User: The target is a hemerythrin domain-containing protein from Mycolicibacterium, possibly just one domain of it.

Target: MPLLRDYIAEHERAVDHGREAVRALDRGELDAARQLVAAMFEELRSHWQGEENGLFAVMHDDDLYAEHIDPLVAEHRELAAFLEVVDLSDPDDQKRLRAEIEELYMHIAKEEDGLFPAALTALDGADWDAAMAGWQAAHPGREMIR

Starting minibinder: SDDELEEQKDQMERLIEALLRKVPDDDEARKLLELFREQFDNVDDPDDLEEIKKELARFILEYFFGPDDDDGDGTTSILKFFLKQ

A model of the two together, with the target as the first chain:
């Protein structure tokens, strides 16, 4: 399952950066936290593009999956909008960042415990080929995990 | 073909094992997953197999789609467990 291994690795890297950003905030290290948030956001941008143009696009043709995918994409947009403008010198933005990272854990769980397992039952080889092509377009030059 | 059918049955068995790891011992969902396992074991028509797979996908999305108390604590996801088998 090459494509799903890549999505999971992307999730793990994003979550690791997010956890470390919160730890840096706890220590009062704002410049470190800013760098970690920027790294998290850079990973998430390509990851979301790989999902939305890959697996999500393939599954969206069926209304059952579309009704679960559309809220996930809305969550992508909400987190992206916040991360574009986050100012960690503002205590309200620090508080919101912590809440958004908790929401990211829940978002990932919907994918890894719900949507991705459902894809294993629903998709055939041609569907996987199309999803992998969408992922590759979002990650030019990157090799899939085997 | 018969080989493709058996490969899909084996894959669905592995998935059911992964799903069961997230279901509490006293949850009625365990009985439903065992019924799916029996349906896969008994199916011999590819079109019927695809219908059972769609029913399982619907169950997964209804039962597992969403956080529970274990989501943020480092518990291995269904997908991570499936991929390690």
């Amino acid at each position: 399952m090459p494509l799903l291994r890549d999505y999971i690795a992307e999730h793990e890297r994003a979550v690791d950066h997010g956890r470390e950003a919160v730890r840096a905030l706890d220590r009062g290290e704002l410049d470190a936290a800013r760098q970690l948030v920027a790294a998290m956001f850079e990973e998430l941008r390509s990851h979301w593009q790989g999902e939305e143009n890959g697996l999500f696009a393939v599954m969206h043709d069926d209304d059952l999956y579309a009704e679960h995918i559309d809220p996930l994409v809305a969550e992508h947009r909400e987190l992206a909008a916040f991360l574009e403008v986050v100012d960690l010198s503002d205590p309200d933005d620090q508080k919101r960042l912590r809440a958004e990272i908790e929401e990211l854990y829940m978002h990932i769980a919907k994918e890894e415990d719900g949507l991705f397992p459902a894809a294993l039952t629903a998709l055939d080889g041609a569907d996987w080929d199309a999803a992998m092509a969408g992922w590759q377009a979002a990650h030019p030059g990157r090799e899939m995990i085997r | 073909s018969d080989d493709e059918l058996e490969e899909q049955k084996d894959q669905m068995e592995r998935l059911i094992e992964a799903l069961l790891r997230k279901v509490p011992d006293d949850d009625e969902a365990r009985k439903l997953l065992e019924l799916f396992r029996e349906q896969f074991d008994n199916v011999d028509d590819p079109d019927d197999l695809e219908e059972i797979k769609k029913e399982l996908a619907r169950f997964i999305l209804e039962y597992f789609f969403g956080p529970d108390d274990d989501d943020g604590d480092g518990t291995t996801s269904i997908l991570k467990f499936f991929l390690k088998q």

Where is the site?

Expert: It is mostly helical, covering the target's N-terminal region, Asp62 to Leu72, and Lys110 to Thr121. Binder helix 3 lies across it, flanked by helices 1 and 4. All structures and outcomes here are computed, not measured.

User: Each step starts from the parent sequence, the best so far. Do L61Y and F65Y, in helix 3, undermine its predicted binding?

Expert: Yes, severely. Binder Leu61 nestles among target Leu64, Tyr65, His68, Leu115 and Ala118, while Phe65 meets target His68, Leu72 and Lys110. The variant has no reliable modelled placement. Added bulk or hydroxyls may suit this largely nonpolar patch poorly.

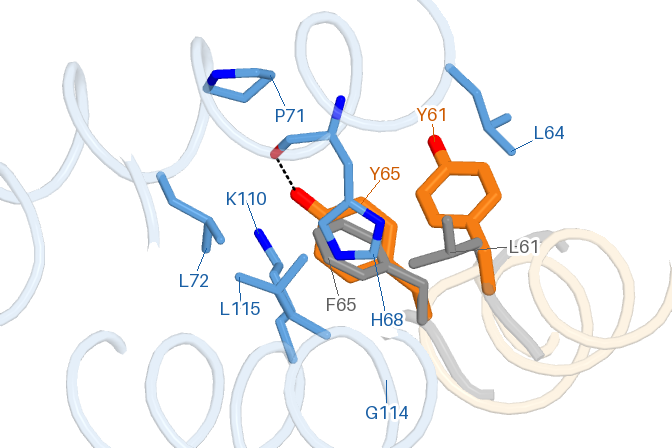
L61Y and F65Y near target Leu64, His68, Leu72 and Leu115, with old side chains gray, new ones orange and target residues blue. These views use one predicted model apiece and draw its polar contacts as dashes; the discussion ignores those that don't recur across predictions.

User: Which way does predicted binding move with M12K, K54W, I60A and F65W?

Expert: Sharply downward. Binder Ala60 only grazes target Gly114, Pro117 and Ala118, which isoleucine covers, and Trp54 trades a salt bridge to target Asp62 for a hydrogen bond. Binder Trp65 keeps the same partners, and Lys12 adds a hydrogen bond to target Leu120's backbone. Lost packing and charge pairing are plausible causes.

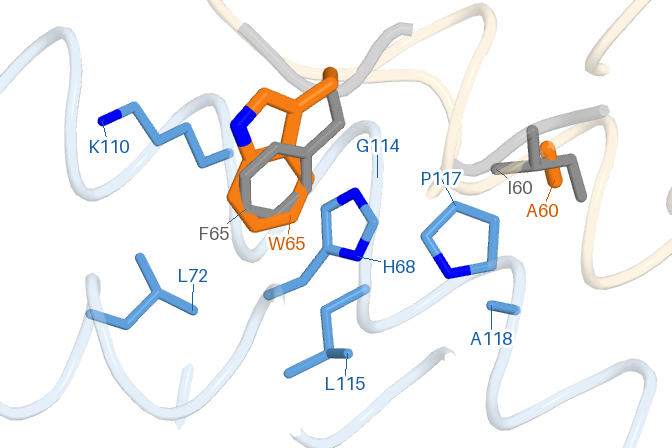
F65W and I60A beside target His68, Leu72, Gly114 and Pro117.

User: Is F64Y, in helix 3, predicted to be favourable or unfavourable?

Expert: Neither, so the parent sequence stays. Tyrosine rests more fully against target Asp113 and Gly114, but the binder shifts and its residues 77 and 78 lose hydrogen bonds to target Glu112 and Asp113. These changes may cancel.

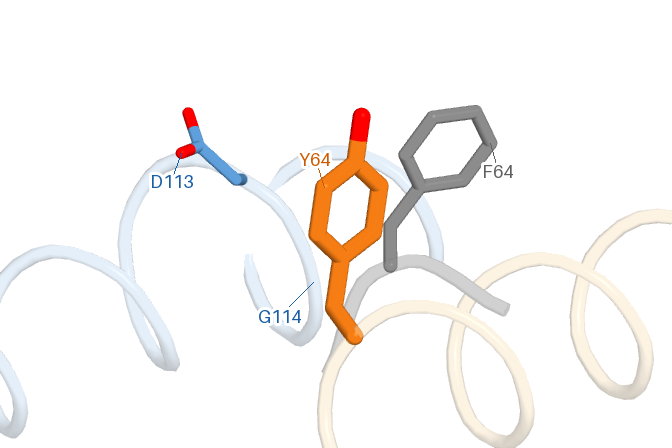
F64Y beside target Asp113 and Gly114.

User: Is the S77N variant, altered just before helix 4, a poorer binder in the predictions?

Expert: No, a better one, and it becomes the parent sequence. Asparagine, like serine, hydrogen-bonds to target Glu112. Binder Lys54 gains contact with target Leu64, while binder Leu79 loses its backbone hydrogen bond to Glu112. The contacts don't clearly explain the gain.

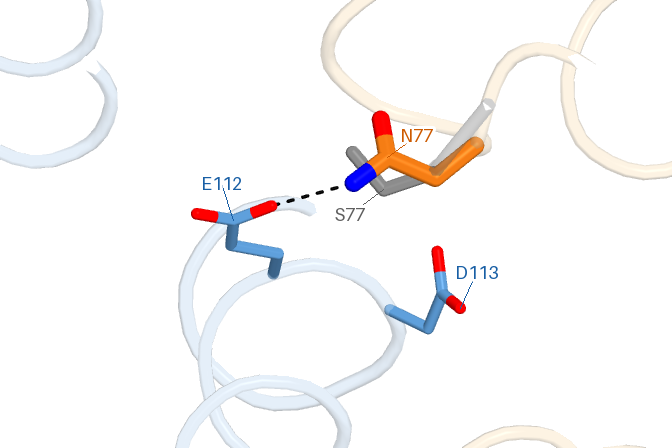
S77N beside target Glu112 and Asp113.

User: Is predicted binding diminished with Q11F, M12L, K53E and L61M?

Expert: Yes, greatly. Binder Phe11 gains contact with target Leu120, but residues 12 and 53 pack less against target Thr121. Binder Met61 misses target Leu64, and Lys54 loses its salt bridge. Glu53 also brings negative charge toward an acidic target. No single swap can be blamed.

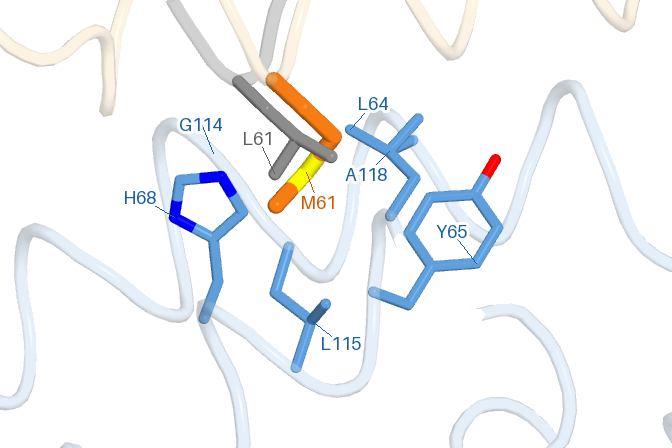
L61M among target Leu64, Tyr65, His68 and Leu115.

User: Do the predictions show this binder improved by K54R and A57S, in helix 3?

Expert: It appears so, and both carry forward. Binder Arg54 keeps lysine's salt bridge to target Asp62 and contact with Leu64. Binder Ser57 still touches target Tyr65 and adds hydrogen bonds to it and Thr121. A small hydroxyl side chain seems suited to these polar partners, though the swaps share the credit.

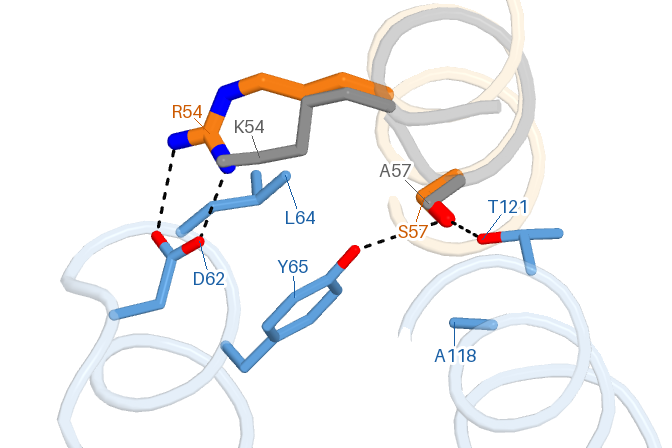
A57S and K54R beside target Asp62, Leu64, Tyr65 and Thr121.

User: Does R54G undermine the new parent sequence's predicted binding?

Expert: Yes, badly. Without a side chain, binder position 54 loses both target Asp62 and Leu64. Glycine may also destabilise helix 3. This lone swap shows that the position matters in the model.

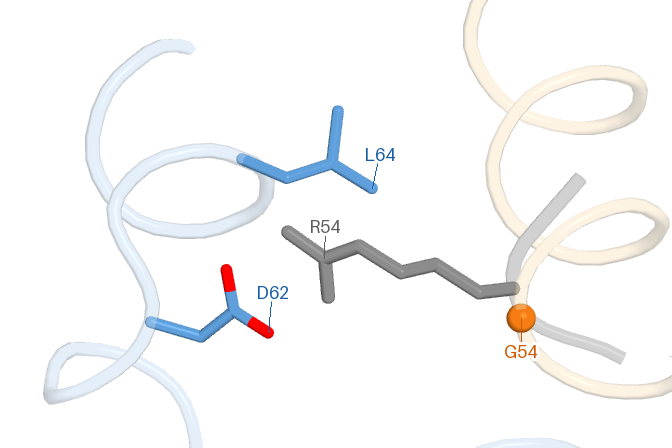
R54G beside target Asp62 and Leu64.

User: What direction does predicted binding take with K22A, K53E, R54N and L83V?

Expert: Steeply downward, with no trustworthy bound arrangement. In the parent sequence, Lys22 and Arg54 pair with target Asp113 and Asp62, Lys53 hydrogen-bonds to target Thr121's backbone, and Leu83 has no stable partner. Stripping positive charge while adding negative charge probably hurts against these acidic residues.

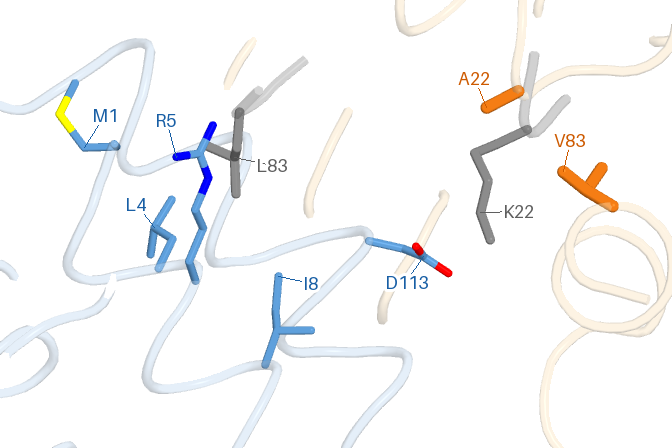
L83V and K22A, overlaid on the parent sequence's pose, near target Leu4, Arg5 and Asp113.

User: Are M12S and S57I expected to favour binding?

Expert: No, they are strongly unfavourable. Binder Ser12, in helix 1, loses methionine's contact with target Thr121. Binder Ile57 touches target Tyr65, Thr121 and Ala122 but cannot make serine's side-chain hydrogen bonds. Its bulk may also displace binder Ile60, which leaves target Pro117.

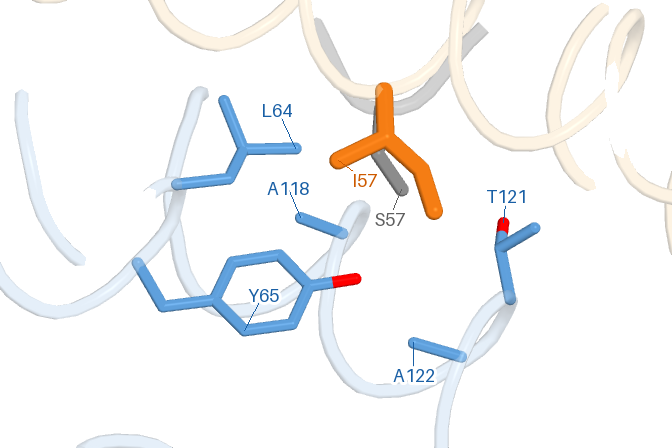
S57I beside target Tyr65, Thr121 and Ala122.

User: Do L19I, R54K, L61V and K84L make a poorer predicted binder?

Expert: Yes, far poorer. The shorter Val61 no longer reaches target Leu115 or Ala118, and binder Ile19 loses target Pro117. Binder Lys54 misses target Asp62, although lysine reaches it in the starting design. Binder position 84 has no stable contact either way. Thinner nonpolar packing may contribute.

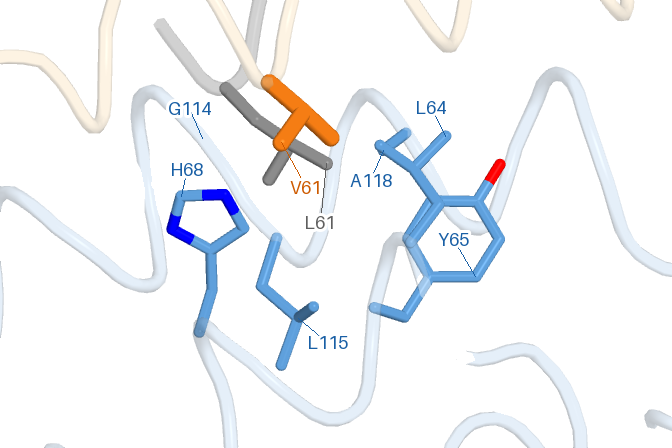
L61V among target Leu64, Tyr65, Leu115 and Ala118.

User: Is predicted binding diminished by D68A, in the loop after helix 3?

Expert: No, it is about the same, and the swap isn't kept. The aspartate has no lasting target contact; alanine touches target Glu67, to no evident benefit.

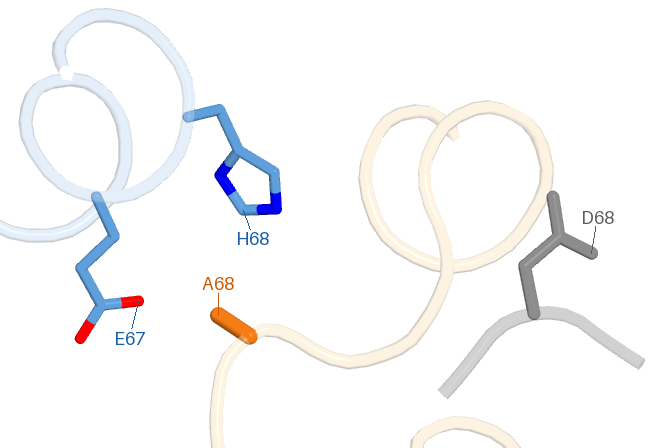
D68A near target Glu67 and His68, with the old binder overlaid on the new pose.

User: Is the binder predicted to improve with D68A, N77S, I78V and L79A together?

Expert: It appears so, and this becomes the parent sequence. Binder residues 77 to 79, by now lacking stable contacts, engage again. Ser77 hydrogen-bonds to target Glu112, while Val78 and Ala79 use their backbones to bond with target Asp113 and Glu112, and rest against Pro117 and Phe116, respectively. Binder Ala68 makes no lasting contact. Smaller side chains may help helix 4 settle, although the larger ones make similar contacts in the starting design.

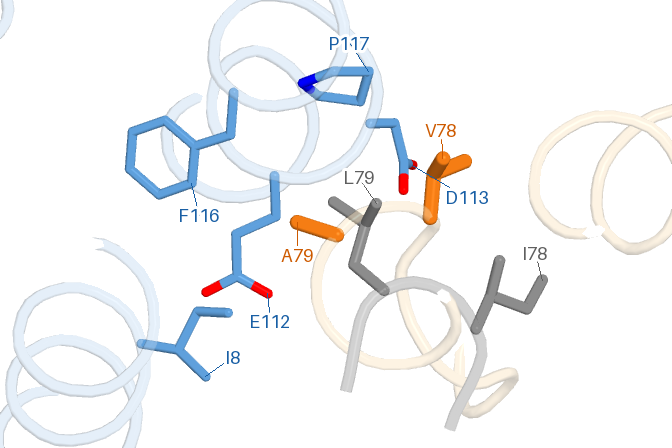
L79A and I78V beside target Glu112, Asp113, Phe116 and Pro117.

User: Do I60L and V78I undermine predicted binding?

Expert: Yes, plainly. Binder Leu60 keeps target Pro117 but loses Gly114. Binder Ile78 still touches target Asp113 but loses the backbone hydrogen bond to it, along with the Pro117 contact. Shape seems to matter here even among similar nonpolar residues.

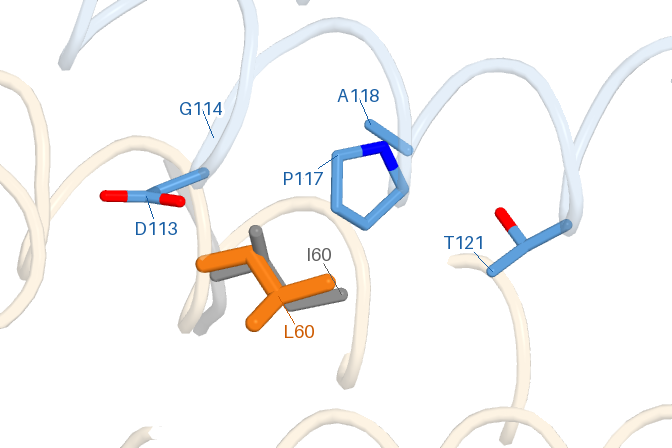
I60L beside target Gly114, Pro117 and Ala118.

User: Which way do S57G and R58K move predicted binding?

Expert: Neither way, so the parent sequence stands. Binder Lys58 lies against target Leu64, as arginine does. Gly57 gives up serine's hydrogen bonds to target Tyr65, Ala118 and Thr121, while binder Leu56 gains contact with Thr121. Those bonds seem dispensable; smallness may matter more at position 57.

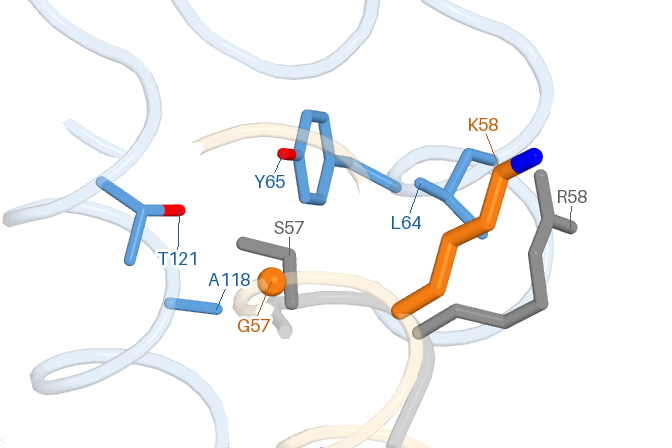
S57G and R58K beside target Leu64, Tyr65, Ala118 and Thr121.

User: Are L15A and L61N favourable or unfavourable in the predictions?

Expert: Very unfavourable; the model finds no dependable way to dock the variant. Binder Leu15, in helix 1, normally covers target Pro117, and Leu61 fills the patch around target Leu64 and Leu115. Shrinking one and making the other polar likely sacrifices hydrophobic packing.

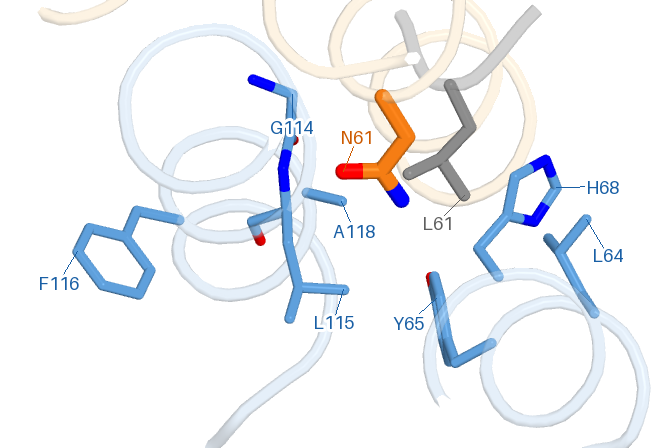
L61N, overlaid on the parent sequence's pose, among target Leu64, Tyr65, His68 and Leu115.

User: Is the variant with D69G and K80Q a poorer predicted binder?

Expert: No, a better one, and both swaps stay. Binder Gln80, in helix 4, still touches target Ile8 and replaces lysine's salt bridge to target Glu12 with a hydrogen bond. Binder loop position 69 has no stable contact either way. Glycine might relax the loop or ease charge repulsion, but the contacts leave the cause open.

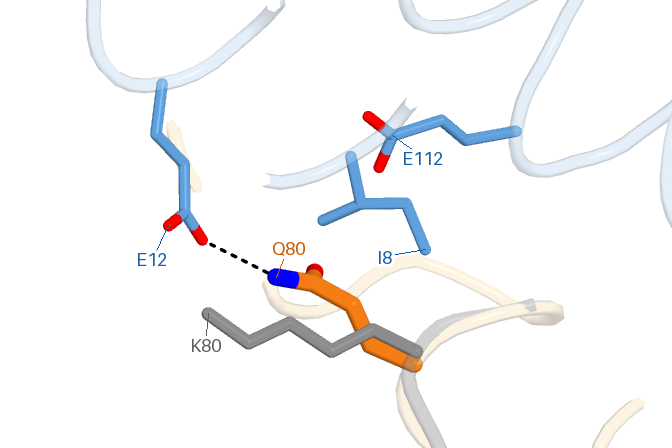
K80Q beside target Ile8, Glu12 and Glu112.

User: Which design is best overall?

Expert: That last one, predicted to bind far better than the start, with a confidently modelled interface. It carries K54R, A57S, D68A, D69G, I78V, L79A and K80Q, with position 77 back to serine.

Final sequence: SDDELEEQKDQMERLIEALLRKVPDDDEARKLLELFREQFDNVDDPDDLEEIKRELSRFILEYFFGPAGDDGDGTTSVAQFFLKQ

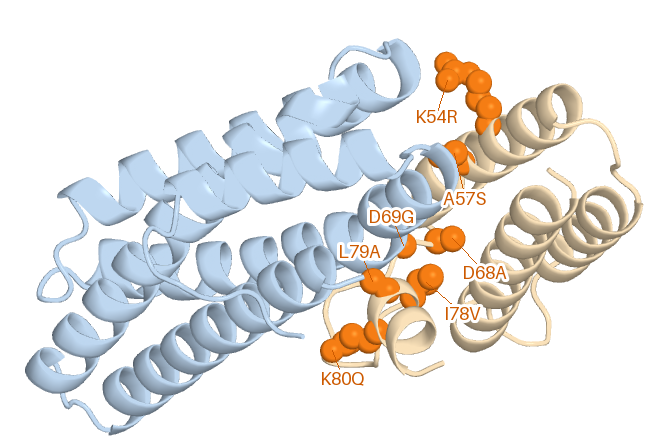
The final complex, with the target pale blue, the binder pale orange and side chains differing from the start as orange spheres.

User: What does this target want from a binder?

Expert: The predictions favour a nonpolar centre on helix 3: Leu61 in the target's Leu64, Tyr65 and Leu115 patch, Ile60 over target Gly114 and Pro117, and Phe65 against target His68 and Leu72. In helix 1, binder Met12 and Leu15 cover target Thr121, Pro117 and Leu120.

Around these, they favour positive charge, with binder Arg54 at target Asp62 and Lys22 at target Asp113, and a small residue at binder position 57. Binder Ser77, Val78 and Ala79 suit close hydrogen bonding to target Glu112 and Asp113, while neutral Gln80 suffices at target Glu12.

They argue against glycine at binder position 54. More tentatively, since these swaps come in groups, they discourage replacing binder Leu61 or Ile60, adding bulk at 57, shortening Met12 or Leu15, and putting an acid at 53.